The starting design is a 69-residue minibinder that rests a sheet of strands against the helices of its target, an Hpt domain-containing protein from Arthrobacter sp. Soil736. All the structures and binding effects here are computed predictions, and none is a laboratory measurement.

Target sequence: MAISDPSPREGSAGCVPSQTLSRADPATVLRNDGDRQALIDPAVLEELAEQLQSPDVAHRFARDYAALWEQRQHRLTTALEGQDRAAALDAVISLKISSAMVGGKRLAGIAGKLQSLIQAGDLHSGQALLPVVADSGRATVNELNLRYILKNRQ

Starting binder sequence: QRRIVKVFVLDENDEVIENGVVEGEVDGDDVILDIEVPPNTRVFAVVFDEDGHIEKEAFAPAADRIIIQ

Predicted structure:
């Protein structure tokens, strides 16, 4: 008894077993997300302003985050170059949480990857990630300055 | 004047736990948490002054009462 049915094979004629074409295809998402998504999720800052019952608090937090960026980057760099795992861990967790609080989800994600390397004791790979952190942090701060800090001055 | 403290309770991998983001109650230099904390963990706290500026950030051992240095 041959149970052959071309329907299943024809239905799969362009069968590329991708991990989920209806979900975010990693190759497509990476190519598009880097160029078109905002680096700051404004809903995060709006929620903070509601929790604090102060409309200006989100602007001040964004301003403080931008002003502290160079100190955060320096702290992280110094700890990694000095091979100080405990200090590097504290610096990267502080970066990750503060970036998430300001709505900087991409930078928080990069910080999360760096945190994993530091926790594994791979400070050399962690140090190699510093240019990526610097570029993402600079872009994040620029968006804060252009869209949220200068906006309140008006 | 009201000081606001946001507290992030961390697990042993320094990841924020489920329901681990809380506003702490300020009692002088102490912050009182109304949540169960995992053993042998720490918190990360961000203190805002009454104008909404970041006053300080600190790590502390996780407890129902922590001291922000």
């Amino acid at each position: 008894m041959a149970i052959s049915d071309p329907s299943p094979r024809e239905g799969s004629a362009g069968c590329v077993p991708s991990q989920t074409l209806s979900r975010a295809d990693p190759a497509t998402v990476l190519r598009n997300d880097g160029d078109r998504q905002a680096l700051i999720d404004p809903a995060v800052l709006e929620e903070l302003a509601e929790q604090l019952q102060s409309p200006d608090v989100a602007h001040r937090f964004a301003r403080d985050y931008a002003a502290l960026w160079e100190q955060r980057q320096h702290r992280l760099t110094t700890a990694l170059e000095g091979q100080d795992r405990a200090a590097a861990l504290d610096a990267v967790i502080s970066l990750k949480i503060s970036s998430a609080m300001v709505g900087g989800k991409r930078l928080a994600g990069i910080a999360g990857k760096l945190q994993s390397l530091i926790q594994a004791g791979d400070l050399h790979s962690g140090q190699a990630l510093l240019p990526v952190v610097a570029d993402s942090g600079r872009a994040t701060v620029n968006e804060l300055n252009l869209r949220y800090i200068l906006k309140n001055r008006q | 004047q009201r000081r606001i403290v946001k507290v992030f309770v961390l697990d042993e991998n320094d990841e924020v736990i489920e329901n681990g983001v809380v506003e702490g109650e300020v009692d002088g230099d102490d912050v009182i948490l109304d949540i169960e904390v995992p053993p042998n963990t720490r918190v990360f706290a961000v203190v805002f002054d009454e104008d909404g500026h970041i006053e300080k950030e600190a790590f502390a051992p996780a407890a129902d009462r922590i001291i922000i240095q």

From the binder's first strand, I4, K6 and F8 reach the target's L48, Q51, L52, I97 and M101. From its fourth strand, F44 and F48 cover the target's S94, I97, F61 and M101. Polar contacts surround this greasy patch, including salt bridges from the binder's E15, R42 and E57 to the target's K96, D90 and R72, respectively. Each round alters the current lead, which at first is this design.

Round 1 tries E15I/I54S in two binder loops. E15 pairs with the target's K96, while I54 packs against the target's F61 and D64 and hydrogen-bonds to D64 through the backbone. On a quick pass, the prediction is that the pair hurts binding badly. Neither new residue keeps a steady contact, and the binder shifts. Isoleucine cannot form a salt bridge and serine offers little hydrophobic surface, so either could be responsible.

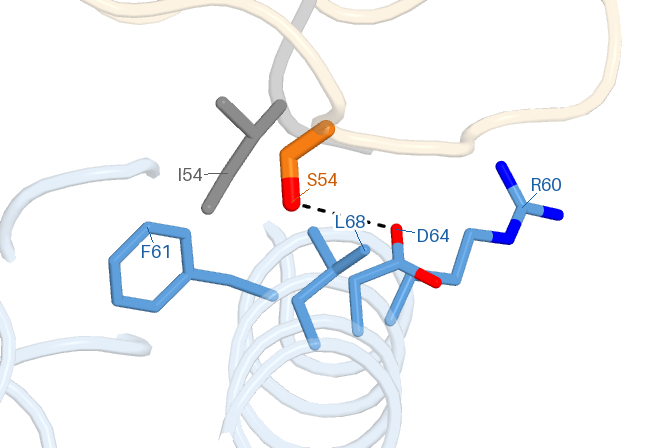
I54S near the target's R60, F61, D64 and L68, with the old side chain gray, the new one orange and target residues blue. Throughout, dashed lines are the polar contacts of just the one model drawn; the text goes by what most predictions agree on, which may be fewer bonds.

Round 2 makes the loop substitution D14H. The aspartate lies against the target's I93 and makes a backbone hydrogen bond to its Q115. With D14H, predicted affinity falls steeply. The binder finds no convincing placement, so there are no new contacts to read. Perhaps the ring is too bulky for this spot.

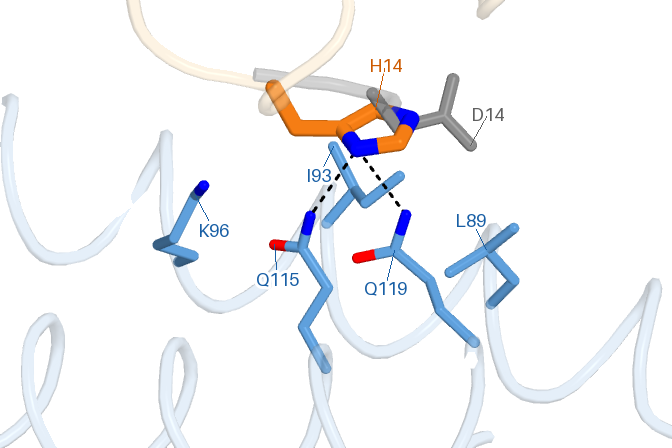
D14H beside the target's I93, K96, Q115 and Q119.

Round 3 tests D14N at the same position, along with E36T in a loop that has no steady hold on the target. I'd call D14N/E36T a predicted winner, and it becomes the current lead. N14 keeps the aspartate's contacts and adds a hydrogen bond to the target's Q119, while T36 stays out of contact. Asparagine is about the size of aspartate but can also donate hydrogen bonds, a plausible advantage, though the two substitutions are not tested separately.

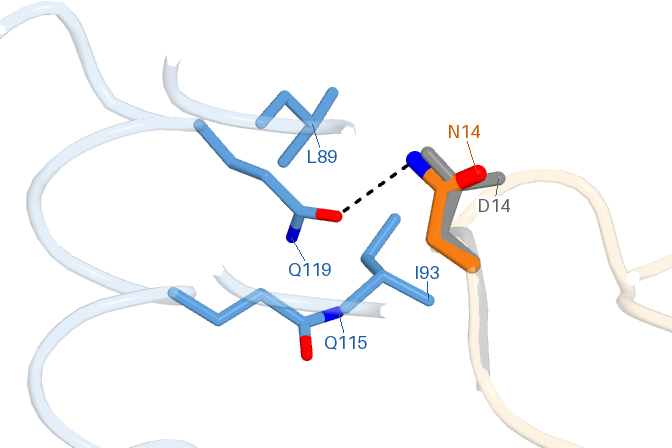
D14N among the target's L89, I93, Q115 and Q119.

Round 4 combines E23D and F48K. The binder's E23, on strand 2, only grazes the target's Q51, whereas its F48 now nestles against the target's L52, F61 and M101. Following E23D/F48K, the modelled complex is far less stable, and no reliable pose emerges. Putting a charge into a hydrophobic patch is the likelier culprit, but E23D may contribute.

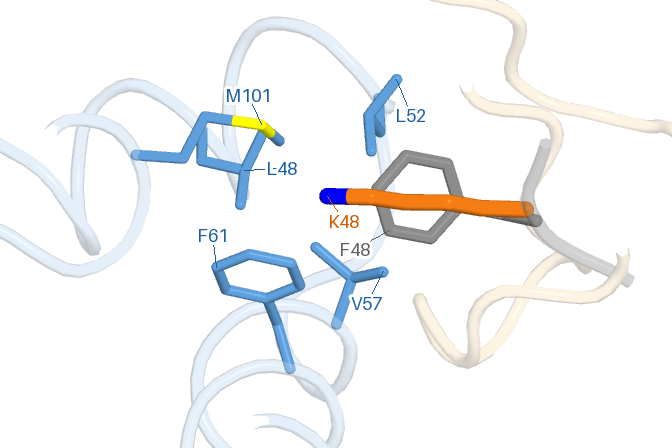
F48K, laid onto the earlier design's pose, with the target's L48, L52, V57, F61 and M101.

Round 5 brings E23L/V46I. E23 brushes the target's Q51, and V46, on strand 4, just reaches the target's M101. This variant's predicted affinity increases relative to the current lead, which it replaces. L23 settles against the target's Q51 and L52, and I46 against its M101, although the binder's F48 loses touch with L52. Both substitutions add nonpolar surface, which may turn glancing contacts into useful packing.

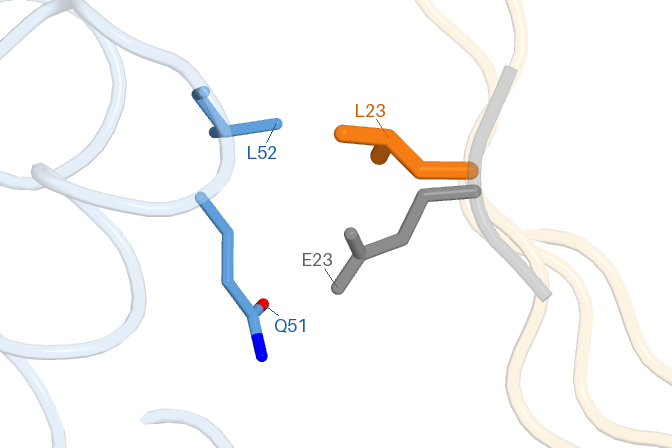
E23L next to the target's Q51 and L52.

Round 6 removes a strand 4 side chain with F44G. The phenylalanine rests on the target's S94 and I97. The substitution comes out as about neutral for predicted affinity, so the lead stays. Glycine makes no steady contact, and the binder shifts so that its V21 takes over from L23 against the target's Q51 and L52. That rearrangement may compensate, but the contacts don't really explain why losing a whole ring costs so little.

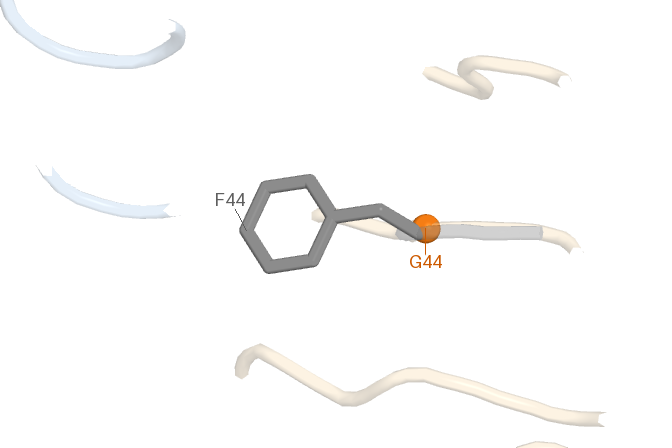
F44G, with the old binder laid onto the new pose and no target residue close enough to draw.

Round 7 reverses a charge on strand 5 with E57K. The glutamate forms a salt bridge with the target's R72 and a hydrogen bond with its S94. At first look, the modelled effect is severe damage to binding. The lysine finds a salt bridge with the target's D90, but it also sits near the positive R75, and the pose moves. The new pairing apparently cannot make up for the lost one and the repulsion.

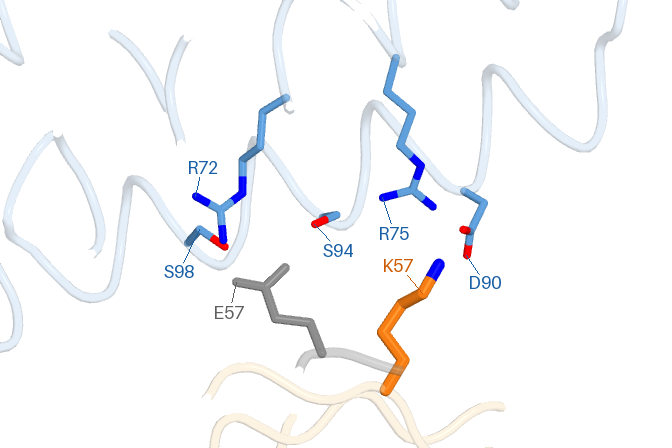
E57K among the target's R72, R75, D90, S94 and S98.

Round 8 tries I4N on the first strand, where isoleucine packs against the target's L52. With I4N, predicted affinity rises, and this becomes the current lead. N4 still touches L52, but the binder repositions and its second strand engages a loop near the target's N-terminus. The binder's E18 meets the target's L21, and its N19 pairs backbone to backbone with the target's S22. Its V21 reaches the target's Q51, while L23 gives up its packing and E15 its salt bridge. The gain may come from this new arrangement more than from asparagine's own contact.

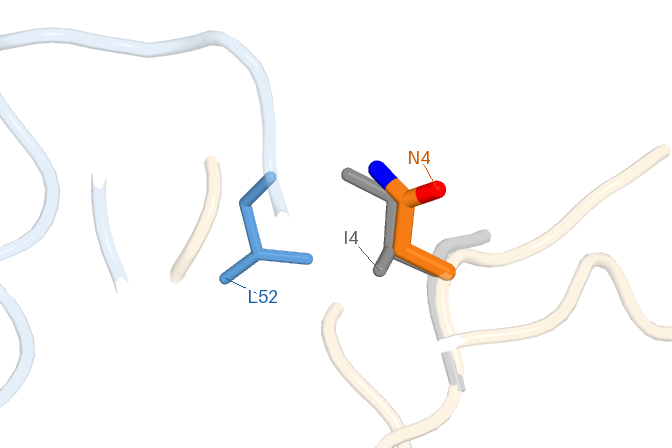
I4N by the target's L52, with the old binder laid onto the new pose.

Round 9 makes E18R on strand 2, where the glutamate leans on the target's L21. I'd call E18R neutral for predicted binding, and it is not kept. Arginine only skims the target's loop from L21 to A24. Since a charge reversal matters so little, this side chain probably contributes little.

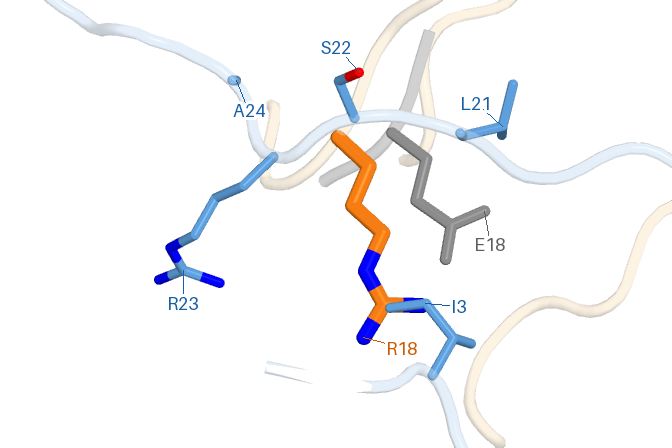
E18R near the target's L21, S22, R23 and A24, with I3 also drawn.

Round 10 pairs F8Y with E18L. The binder's F8 covers the target's I97 and M101, and its E18 touches the target's L21. Following F8Y/E18L, the complex is predicted to be about equally stable, and the lead is unchanged. Tyrosine preserves the ring's packing, while L18 has no steady partner. There seems to be room for a hydroxyl at position 8.

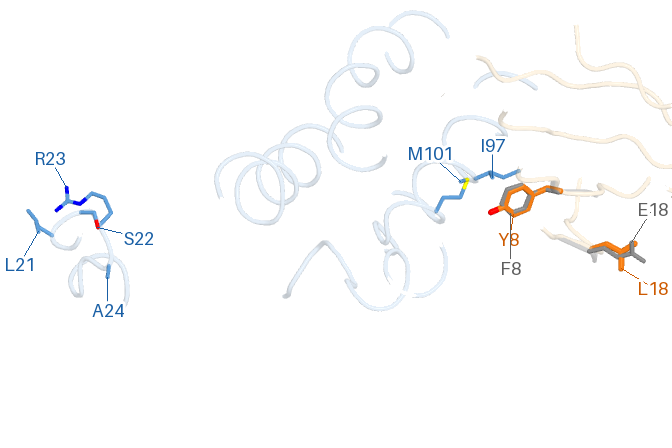
F8Y/E18L with the target's I97, M101 and L21 through A24.

Round 11 tries A60S on strand 5, at an alanine with no steady target contact. The variant matches the current lead in predicted affinity, near enough, and is set aside. Serine makes no lasting contact either, as might be expected of a small change off the interface.

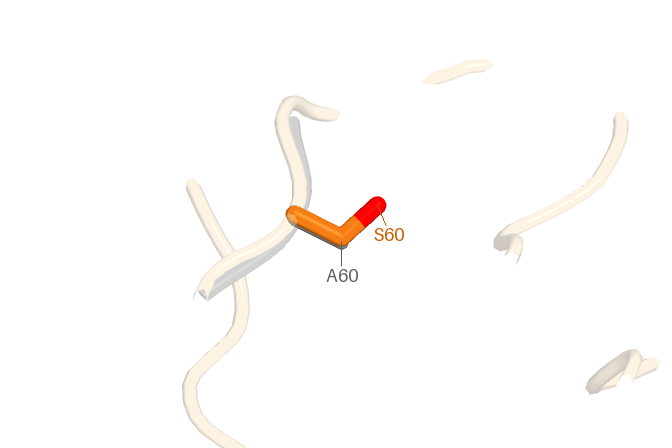
A60S, with no target residue near enough to draw.

Round 12 introduces G20Y on strand 2, where glycine is just within reach of the target's L21. The computed verdict is roughly affinity-neutral, so glycine stays. Tyrosine finds no steady partner, and the binder's E18, N19 and V22 lose their contacts with the target's N-terminal loop. Those particular contacts look dispensable, which argues against crediting them alone for the gain in round 8.

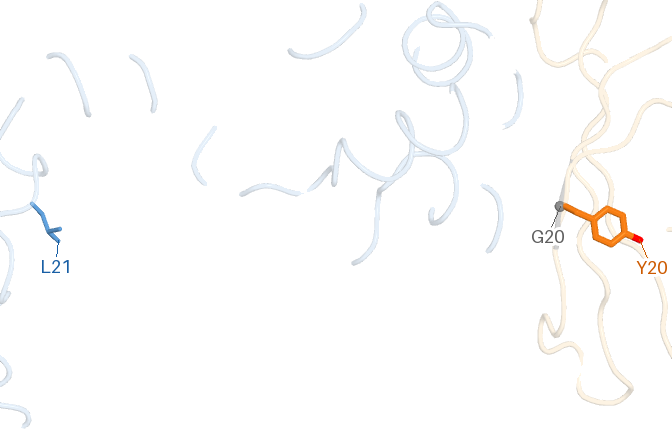
G20Y near the target's L21.

Round 13 tests F8R/V22L. The binder's F8 lies on the target's I97 and M101, and its V22 on the target's Q19. A quick read of the prediction says the pair hurts binding greatly. R8 keeps M101 and hydrogen-bonds to the target's Q51 but leaves I97. L22 has no steady contact, and the shifted binder loses contacts at N4 and K6. Since tyrosine was tolerated, position 8 probably prefers an aromatic ring to a charged chain, though V22L may share the blame.

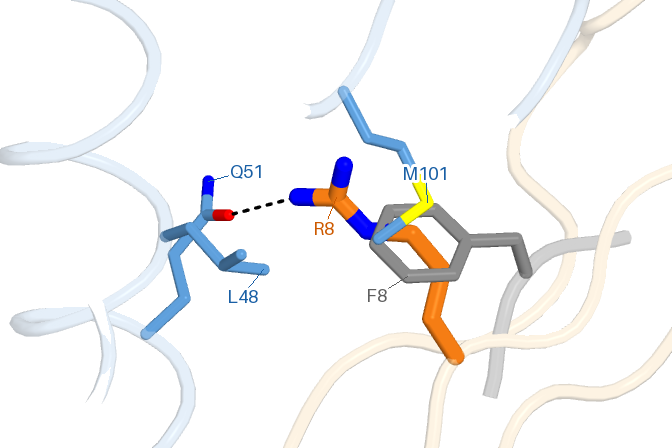
F8R with the target's L48, Q51 and M101, the old binder laid onto the new pose.

Round 14 restores two original residues with N14D/I46V. The binder's N14 contacts the target's I93, Q115 and Q119, and its I46 packs on the target's M101. With N14D/I46V, predicted affinity stays about where it was, and the lead keeps N14 and I46. Valine still reaches M101. Aspartate loses the bond to Q119, but the binder's N13 picks up a backbone bond there. Neither N14 nor I46 seems essential in this pose, so the explanations for rounds 3 and 5 remain tentative.

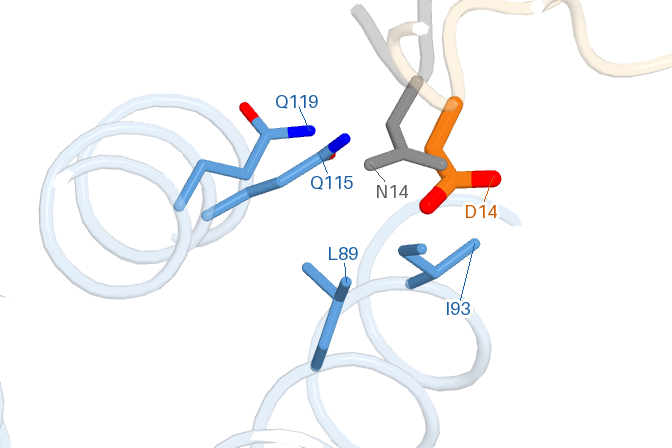
N14D among the target's L89, I93, Q115 and Q119.

Round 15 adds a hydroxyl with F48Y. In the current lead, this phenylalanine packs against the target's L52 and F61. I'd call F48Y a heavy loser for predicted binding. Tyrosine touches the same residues, so the contacts don't explain the drop. One possibility is that this hydrophobic site cannot accommodate a polar group, which would also fit the lysine result in round 4.

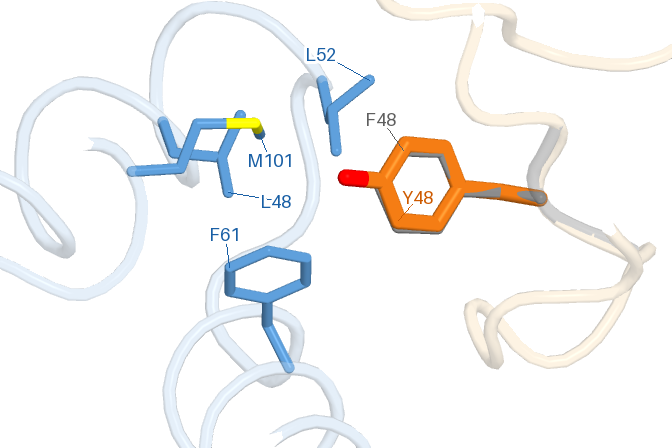
F48Y against the target's L48, L52, F61 and M101.

Round 16 changes strand 5 with E57D/F59P. The binder's E57 now bridges to the target's R72 and R75 and hydrogen-bonds to its S94, while F59 lies across the target's D90 and I93. Following E57D/F59P, the modelled complex is less stable. The shorter aspartate keeps R72 and S94 but loses R75, and proline hardly reaches D90. Reduced reach, lost ring packing and proline's poor fit in a strand could all contribute.

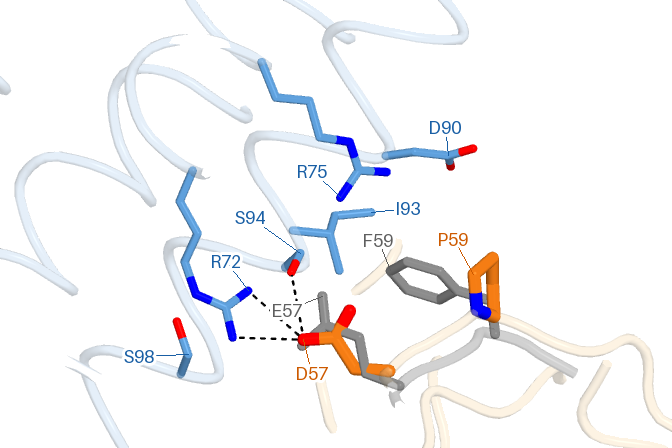
E57D/F59P with the target's R72, R75, D90, I93 and S94.

Round 17 tries L23V/F59S. The binder's L23 makes a backbone hydrogen bond to the target's Q19, and its F59 covers the target's D90 and I93. This variant's predicted affinity drops far below the current lead's. V23 packs against the target's Q51, S59 has no steady contact, and the pose shifts. Both variants lacking F59 fare worse, suggesting that its ring matters, although neither changes it alone.

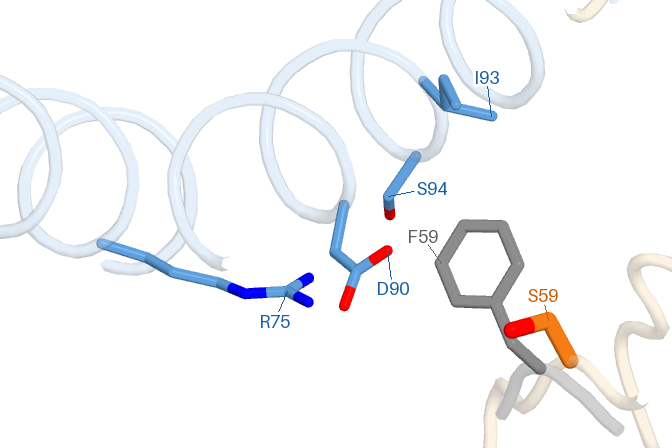
F59S near the target's R75, D90, I93 and S94.

The best design overall is the lead from round 8, carrying I4N/D14N/E23L/E36T/V46I. It is predicted to bind far better than the starting design, and its interface is modelled with confidence.

Final binder sequence: QRRNVKVFVLDENNEVIENGVVLGEVDGDDVILDITVPPNTRVFAIVFDEDGHIEKEAFAPAADRIIIQ

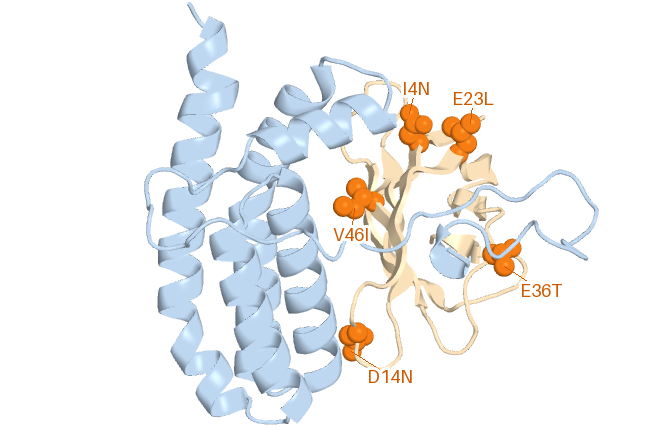
The whole final complex, with the target pale blue, the binder pale orange and side chains that differ from the start as orange spheres.

The predictions favor a binder that covers the target's hydrophobic helical face with well-matched nonpolar side chains. The clearest preference is phenylalanine at binder position 48, against the target's L52 and F61, where even tyrosine is costly. Position 8 takes either of those rings over the target's I97 and M101, and position 46 takes valine or isoleucine. F59 and I54 look worth keeping, though that evidence comes from paired substitutions.

Around this core, the predictions favor an acid at binder position 57, probably glutamate for its reach to the target's R72 and R75. They also favor a compact asparagine or aspartate at 14, and asparagine over isoleucine at 4. Binder positions 18, 20, 44 and 60 tolerate the changes tried. The things to avoid are positive charge at 57, histidine at 14, a hydroxyl on the ring at 48 and, probably, charged side chains at 8 or 48.